User: Here are the two sequences.

Target, a bacterial adenylate kinase: MRDARIHVVGASSSGTTTLGGALAERLACLHLDTDTFFWEATDPPFTTKRPVEERIDLMEAQMAGRRSWVISGSLISWGDVFIPRFDLVVFLHVPPEVRLERLMRRERERYGAAIEPGGVMHEAHLAFIQWARGYDQAGFPGRSLERHRDWLANLTCPVLEIDGTPRLDESVERVLASAG

Starting binder, a nanobody: QVQLQESGGGLVQAGGSLRLSCAASGRDFSDYSMGWFRQAPGKEREFVAAIASTTGLTKYVDSVKGRFTISRDNSKNTVYLEMNSLKPEDTAVYYCGAALLFSPKTDFLGLVDYWGQGTQVTVSS

The predicted pose of the binder on its target:
Amino acid sequence: MRDARIHVVGASSSGTTTLGGALAERLACLHLDTDTFFWEATDPPFTTKRPVEERIDLMEAQMAGRRSWVISGSLISWGDVFIPRFDLVVFLHVPPEVRLERLMRRERERYGAAIEPGGVMHEAHLAFIQWARGYDQAGFPGRSLERHRDWLANLTCPVLEIDGTPRLDESVERVLASAG
Amino acid sequence: QVQLQESGGGLVQAGGSLRLSCAASGRDFSDYSMGWFRQAPGKEREFVAAIASTTGLTKYVDSVKGRFTISRDNSKNTVYLEMNSLKPEDTAVYYCGAALLFSPKTDFLGLVDYWGQGTQVTVSS
Repeated sequence: MRDARIHVVGASSSGTTTLGGALAERLACLHLDTDTFFWEATDPPFTTKRPVEERIDLMEAQMAGRRSWVISGSLISWGDVFIPRFDLVVFLHVPPEVRLERLMRRERERYGAAIEPGGVMHEAHLAFIQWARGYDQAGFPGRSLERHRDWLANLTCPVLEIDGTPRLDESVERVLASAG
Repeated sequence: QVQLQESGGGLVQAGGSLRLSCAASGRDFSDYSMGWFRQAPGKEREFVAAIASTTGLTKYVDSVKGRFTISRDNSKNTVYLEMNSLKPEDTAVYYCGAALLFSPKTDFLGLVDYWGQGTQVTVSS
């Protein structure tokens, strides 16, 4: 059986975690979502960044002795050490309007009244949505299509690019066909 | 199935310009990364340029950087190669290739799933 070391990357709400989980289930292998390594486990979550060296150490400890795994999420600015290990990178792109609708729905489902005006997360919510709007903008300093393109240029493995909103099972089958 | 047809080749003097086109027929052109390749008489086919399906990331062989530009128009199912400052050593049959995978740092030639028929480019001194 061929090793399957796959990285799934894309904008927030492009579906990287969902696809990564489905792939890992089909391959019966470890799923590593970068958000669980990037952030300290705090309440509220997603507020305290973990030091870069610690993120790498934690990921390597889980990958140790494993021939196959799926990483979902961004490694830009901290995870380049992993680039030589990938067999395949999957880049997901979703139209901006669809991506932003998904983000808004997820934020409402996750936080409820806390993100509404007067809520304790309202300002954080507005800042996150503004940050997410910038993905397709030239010169955007955060996670952007331009920065993903530049990062992809450094890869030593093949890249599968999936654009639009195909069904999850279609995306899984396209990835598996490319990894075999 | 993807079928590819190149056009735009011809005879041109050194220093001149040509624009090659590759028209694709079939479904899902936007899923494919596209490349241009060339084969001179008695030589093996070599990579010239490629463009990724979604990100638009481009890649060129060193000998054409700054002179050639690859682009694509998914609404027309077409990929282009703008060739400027042509040299006699650019003389070859130019082929269009399509692949589901893109190779940022390694040879794209080995990933090509479908090939065009080729178009002759001849650069006179």

Where do they meet?

Advisor: Along the target strand that carries Val159 to Asp163, and the helix beside it with Arg149, Leu152 and Ala153. In the binder's CDR2, Ser53, Thr54 and Thr55 hydrogen-bond to target Glu161, while Leu57 rests on the helix. In CDR3, Phe102 pairs backbones with target Val159, flanked by contacts from Leu101, Pro104 and Lys105. Asp31 in CDR1 forms a salt bridge with target Arg174. Numbering is sequential along each chain, not an antibody scheme.

All structures and binding effects here come from prediction, not measurement. Each step is compared with the parent, the best design up to that point.

User: How does leucine 100 to arginine affect recognition of the target?

Advisor: Predicted recognition improves, and this becomes the parent. Leu100, in CDR3, only grazes target Val159 and Leu160. Arg100 sits near target Arg174, a like charge that would ordinarily repel it, so the contacts do not explain the gain.

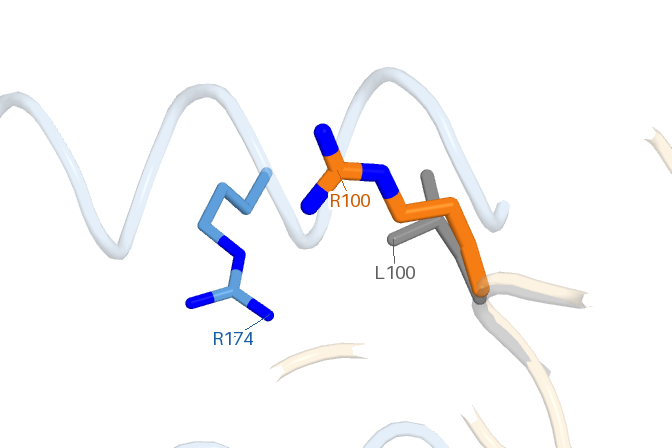
Leucine 100 to arginine beside target Arg174, with the old side chain gray, the new one orange and target residues blue. In every panel, a dashed line is a polar contact in that particular model; the text counts only contacts that most of the models share.

User: What happens to binding with serine 53 to tyrosine?

Advisor: Predicted binding decreases sharply, so the parent stays. Ser53 hydrogen-bonds to target Glu161 through both backbone and side chain. With tyrosine, the binder cannot be placed reliably on the target, which suggests there is no room for a ring here.

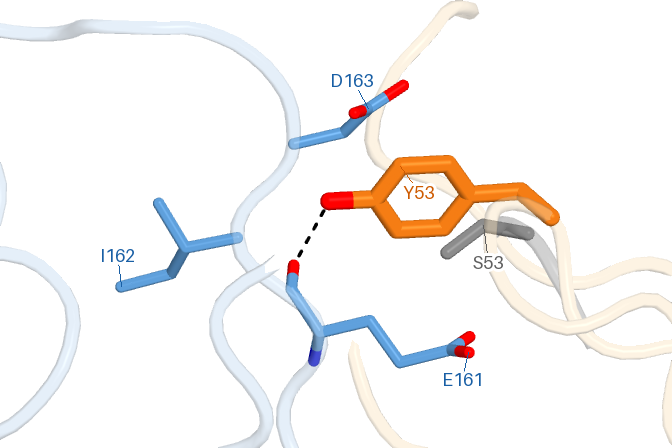
Serine 53 to tyrosine, with target Glu161, Ile162 and Asp163.

User: Is the binder improved by serine 53 to aspartate?

Advisor: It appears not; modelled binding is far worse, and serine stays. Asp53 keeps the backbone bond to target Glu161, but replaces the hydroxyl's bond with a negative charge pressed against another. Repulsion is a likely contributor.

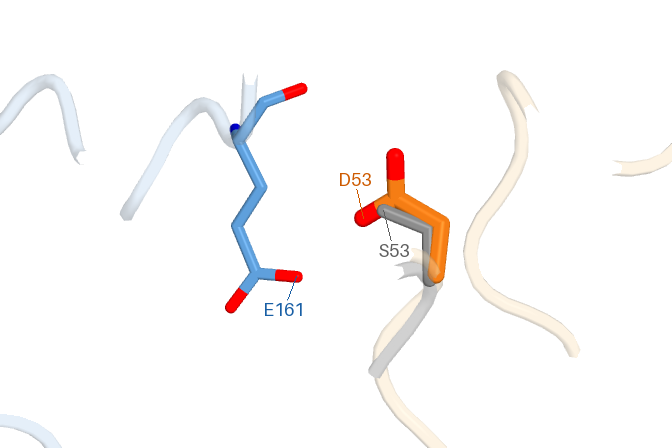
Serine 53 to aspartate, with target Glu161.

User: Compared with the parent, does leucine 101 to threonine improve binding?

Advisor: No, predicted binding declines, and leucine stays. Leu101 in CDR3 lies against target Pro158 and Leu160. Threonine touches both and adds Val159, while binder Asp31 gains packing on Arg174 and Pro104 loses Leu152. A shorter, more polar side chain probably covers this greasy patch less well, even though it touches more residues.

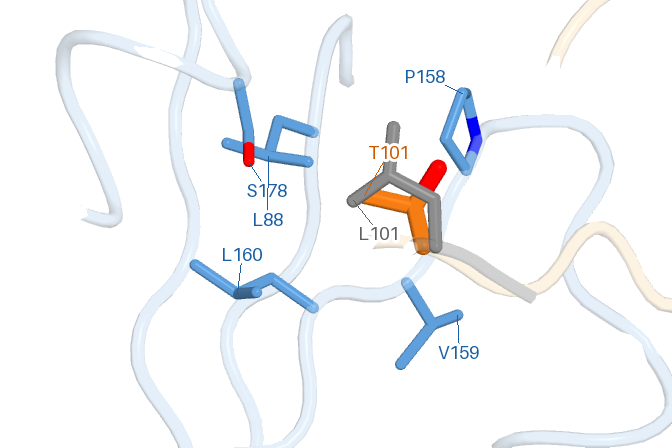
Leucine 101 to threonine, with target Pro158, Val159 and Leu160.

User: Rate this set for affinity: serine 53 to lysine, threonine 54 to asparagine, glycine 56 to aspartate and phenylalanine 102 to glycine.

Advisor: Strongly negative, by prediction, and none is kept. No dependable binding arrangement emerges. The set alters two CDR2 residues bonded to target Glu161, a glycine skimming Arg149, and the CDR3 residue paired with Val159. The blame cannot be assigned to any one edit.

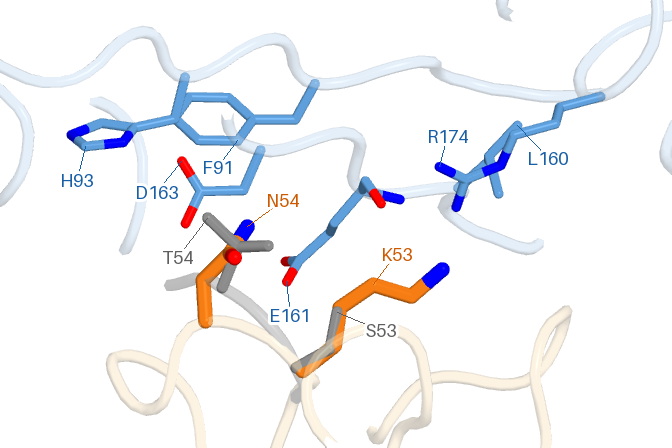
Threonine 54 to asparagine and serine 53 to lysine, laid onto the parent's pose near target His93, Glu161 and Asp163.

User: Is the serine 53 to alanine variant going to bind worse?

Advisor: Yes, it is predicted to bind worse, though less drastically than with tyrosine or aspartate. Alanine retains the backbone bond to target Glu161 but has no hydroxyl for the second bond. Small size seems to limit the damage, and the parent keeps serine.

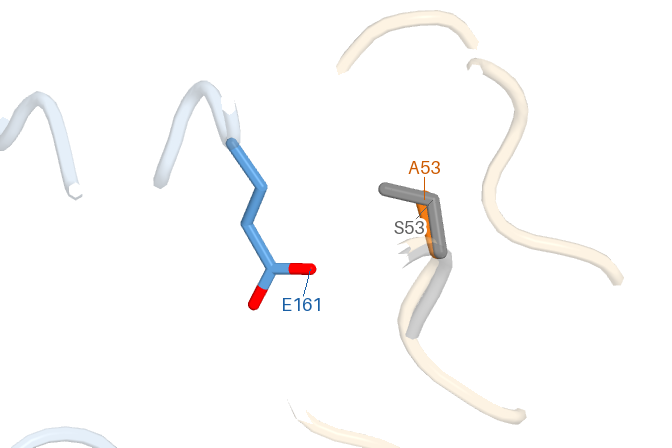
Serine 53 to alanine, with target Glu161.

User: What does threonine 54 to isoleucine do to recognition?

Advisor: Computed recognition improves, making this the new parent. Like threonine, Ile54 packs against target His93, Glu161 and Asp163 and keeps its backbone bond to Glu161, but it also reaches Ile162. Binder Asp31 gains packing on Arg174. A similarly branched but larger nonpolar side chain plausibly fills this spot better. Binder Ser53 loses its side-chain bond to Glu161, so that bond is apparently dispensable here.

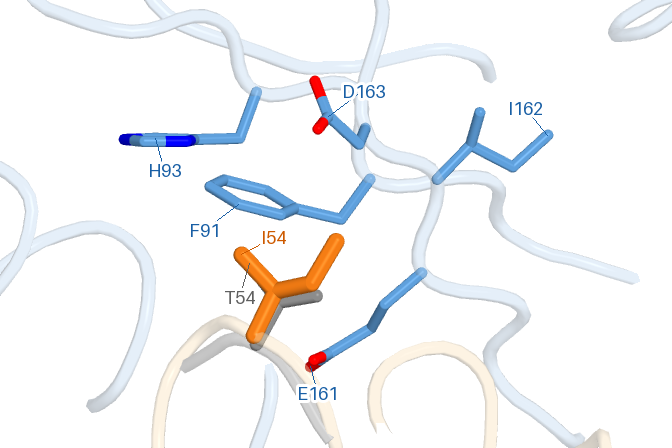
Threonine 54 to isoleucine, with target His93, Glu161, Ile162 and Asp163.

User: What happens with isoleucine 54 to tyrosine, threonine 55 to histidine, leucine 57 to arginine and phenylalanine 102 to valine together?

Advisor: Predicted binding falls steeply, and all are discarded. The binder has no trustworthy placement. Two rings enter the CDR2 stretch that grips target Glu161, an arginine replaces the leucine beside positive Arg149, and the residue paired with Val159 shrinks. Crowding and repulsion are both possible, but this step cannot separate them.

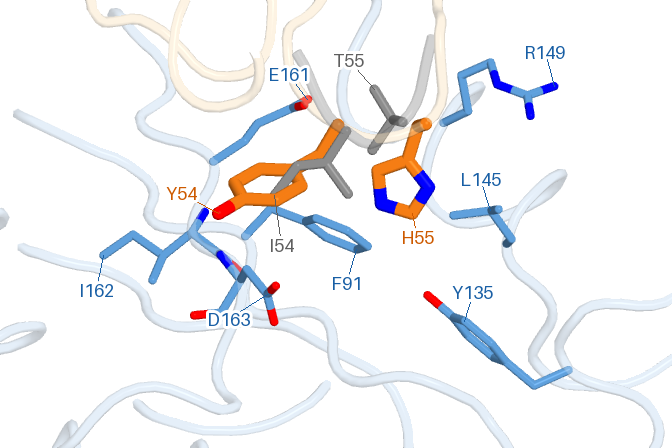
Threonine 55 to histidine and isoleucine 54 to tyrosine, laid onto the parent's pose near target Phe91, Arg149 and Glu161.

User: Does serine 53 to leucine improve the binder?

Advisor: It appears not; predicted binding worsens greatly, so serine remains. The backbone bond to target Glu161 survives, but leucine adds no contact, and binder Leu57 loses Leu152. Since leucine is uncharged, bulk itself looks like a problem at position 53, perhaps because it shifts the loop.

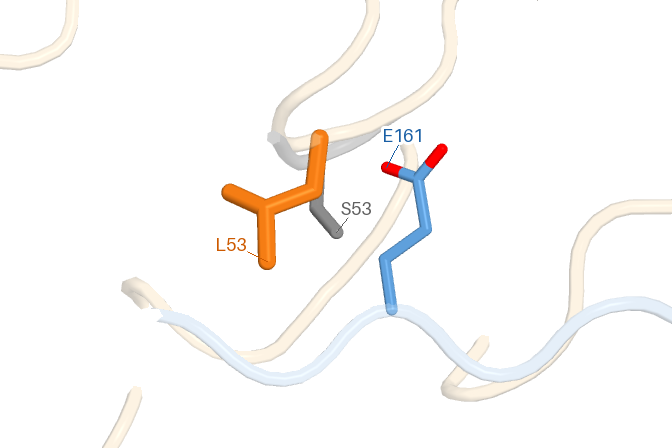
Serine 53 to leucine, with target Glu161.

User: Against the parent, is binding improved by aspartate 31 to tyrosine, arginine 100 to leucine, serine 103 to asparagine and proline 104 to glycine?

Advisor: No, modelled binding declines heavily, and the parent stands. Tyr31 still touches target Arg174 but trades the salt bridge for a hydrogen bond to Glu170. Leu100 returns to grazing the strand. Asn103 bonds to the backbone of target Thr156, where serine had no lasting contact. Gly104 merely brushes Ala153, whereas proline packed on Leu152, Ala153 and Val159. The new bonds seem not to offset the losses, though no single cause is isolated.

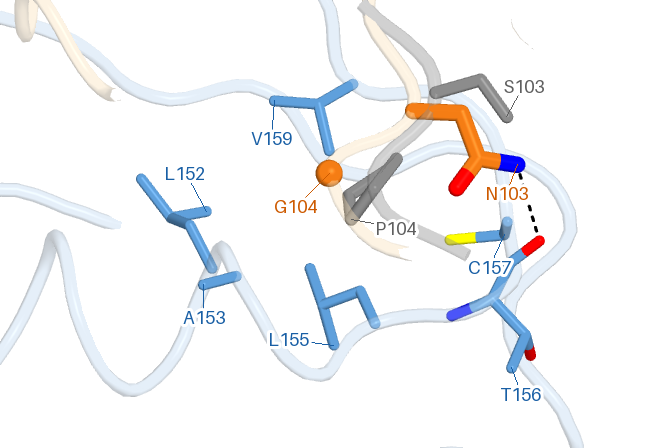
Proline 104 to glycine and serine 103 to asparagine, with target Leu152, Ala153, Thr156 and Val159.

User: Is glycine 56 to tryptophan positive, negative or null for affinity?

Advisor: Null, most likely, going by the prediction, so glycine stays. Either residue only skims target Arg149, and binder Asp31 loses its packing on Arg174. The large ring probably points away from the target, where its size achieves little.

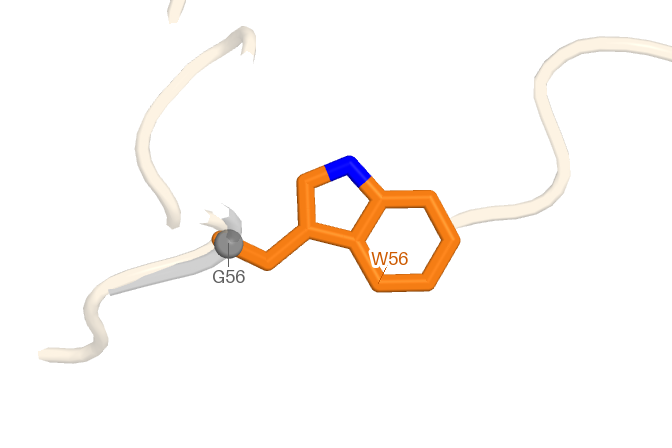
Glycine 56 to tryptophan, with no target residue near enough to be drawn.

User: Will phenylalanine 102 to valine bind worse?

Advisor: Yes, far worse in the prediction, and it is not kept. Valine preserves the backbone pairing with target Val159 and even packs against it, but binder Ser53 loses its backbone bond to Glu161. The phenylalanine ring may therefore support the arrangement of the binder's own loops, a role that its target contacts would not reveal.

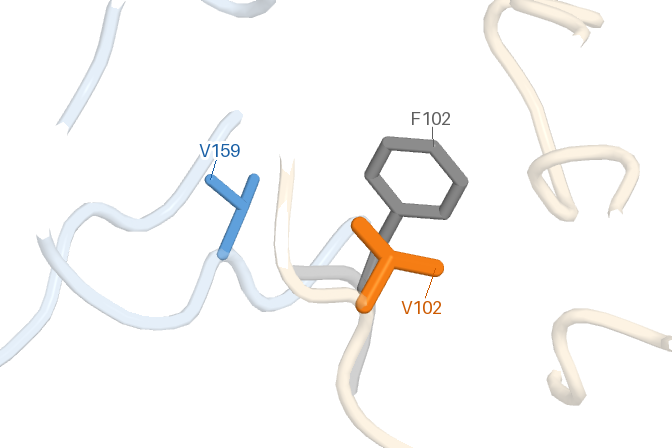
Phenylalanine 102 to valine, with target Val159.

User: How is recognition affected by aspartate 31 to tryptophan, alanine 52 to methionine, threonine 55 to valine and threonine 106 to serine?

Advisor: Predicted recognition improves, and all four enter the parent. Trp31 gives up the salt bridge with target Arg174 and lies against His93, Glu161, Ile162 and Asp163, while binder Ile54 lets go of Ile162. Met52 packs on Val159 and Glu161, where alanine scarcely reached Glu161.

Val55 loses threonine's side-chain contacts with Glu161, but keeps both backbone bonds, to Arg149 and Glu161, and packs on Phe91, Arg149 and Leu152. Ser106 has no stable contact, where threonine grazed Thr156. Binder Arg100 now also packs on Leu160 and bonds to the backbone of Glu161. Broader nonpolar coverage is a plausible reason, but the credit belongs to the set.

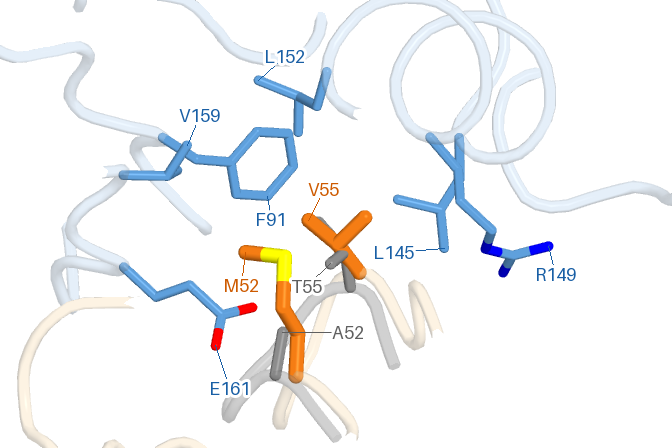
Threonine 55 to valine and alanine 52 to methionine, with target Phe91, Arg149, Leu152, Val159 and Glu161.

User: What happens to binding with serine 53 to arginine, leucine 57 to tryptophan, leucine 101 to isoleucine and phenylalanine 102 to tryptophan?

Advisor: Computed binding decreases sharply, and the parent is unchanged. Arg53 keeps the backbone bond to target Glu161 without forming a salt bridge. Trp57 holds Arg149 and Ala153 but loses Leu152, and Ile101 matches leucine's contacts. Trp102 keeps its backbone pairing, packs on Val159 and bonds to Glu161.

Elsewhere in the binder, Trp31 leaves His93 and Glu161 for Arg174, Arg100 loses Leu160, and Pro104 and Lys105 gain Leu155 and Thr156 respectively. Bulk at 53 is a suspect, given the earlier steps, but remains unproven here.

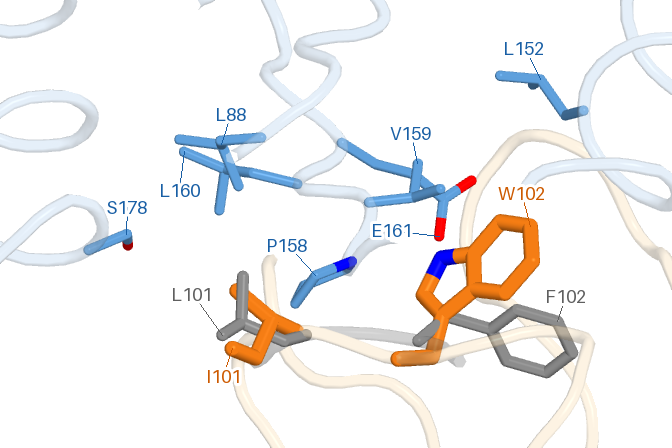
Leucine 101 to isoleucine and phenylalanine 102 to tryptophan, with target Pro158, Val159, Leu160 and Glu161.

User: Is the binder improved by arginine 100 to lysine?

Advisor: It appears not; predicted binding hardly changes, and arginine stays. Lysine only brushes target Val159 and Leu160, giving up arginine's packing on Leu160 and its bond to the Glu161 backbone, but also its closeness to Arg174. Binder Pro104 loses Leu152. The losses and the eased repulsion may cancel, or those contacts may matter little.

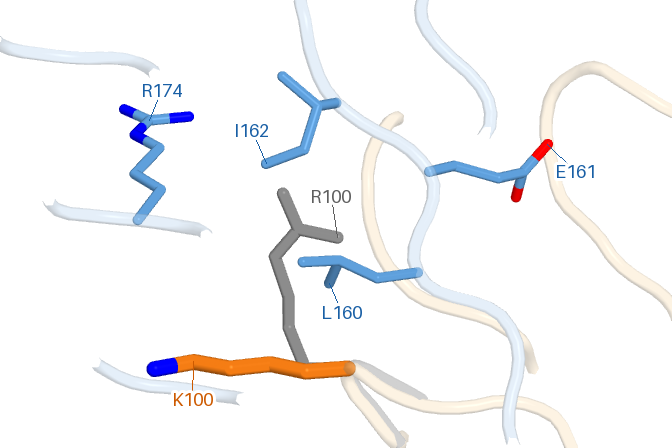
Arginine 100 to lysine, with target Leu160, Glu161 and Arg174.

User: Relative to the parent, does proline 104 to glutamate improve binding?

Advisor: No, modelled binding declines, so proline is retained. Pro104 nestles against target Leu152, Ala153 and Val159. Glutamate makes only glancing contact with Ala153 and Leu155, and binder Lys105 loses Asn154. A flexible, charged side chain seems a poor substitute for a rigid ring on this nonpolar patch.

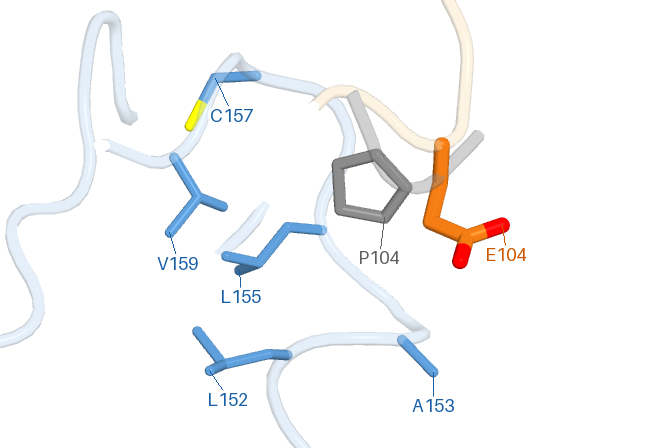
Proline 104 to glutamate, with target Leu152, Ala153, Leu155 and Val159.

User: How would you rate serine 33 to histidine for affinity?

Advisor: Strongly negative, by prediction, and serine stays. Ser33 in CDR1 hardly reaches target Glu161. Histidine packs against it and bonds to the backbone of Val159. Binder Ser53 and Val55 also gain contacts with Glu161, while Arg100 loses its bond to that residue's backbone. Crowding is conceivable, but the contacts do not account for so large a drop.

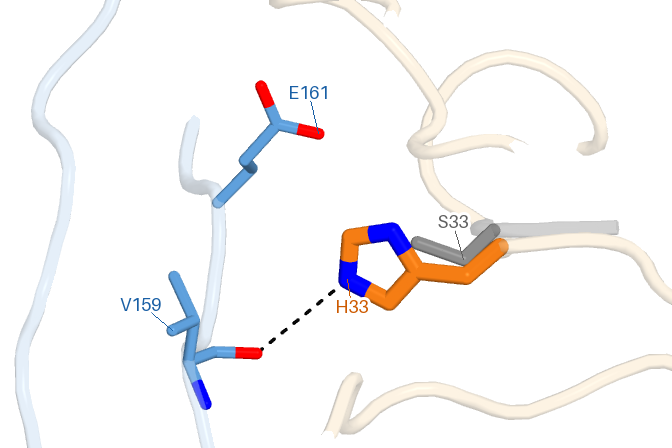
Serine 33 to histidine, with target Val159 and Glu161.

User: Which design is best overall?

Advisor: The one carrying Trp31, Met52, Ile54, Val55, Arg100 and Ser106. It is predicted to bind far better than the start, with a confidently modelled interface in which binder Asp28 forms a salt bridge with target Arg174.

Its sequence is: QVQLQESGGGLVQAGGSLRLSCAASGRDFSWYSMGWFRQAPGKEREFVAAIMSIVGLTKYVDSVKGRFTISRDNSKNTVYLEMNSLKPEDTAVYYCGAARLFSPKSDFLGLVDYWGQGTQVTVSS

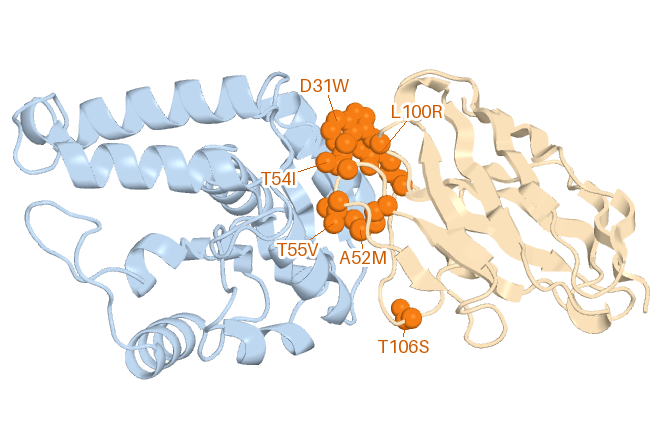
The whole final complex, with the target pale blue, the binder pale orange and side chains that differ from the start as orange spheres.

User: So what does this target want from a binder?

Advisor: The predictions favor backbone hydrogen bonds surrounded by well-fitted nonpolar side chains. Binder positions 53 to 55 anchor on target Glu161, and 102 pairs with Val159. Position 53 does best with a small serine, 54 with isoleucine and 102 with phenylalanine. Leu101 and Pro104 suit the nonpolar patches around target Leu160 and Leu152, and Leu57 covers the helix. Trp31, Met52 and Val55 extend the packing, though they are supported only as a group, together with Ser106. Position 100 takes arginine or lysine about equally, and 56 tolerates bulk without benefit.

The predictions argue against bulk or negative charge at 53, histidine at 33, valine at 102, and polar replacements at 101 or 104. Extra contacts alone are a poor guide, since several edits add them and still weaken predicted binding.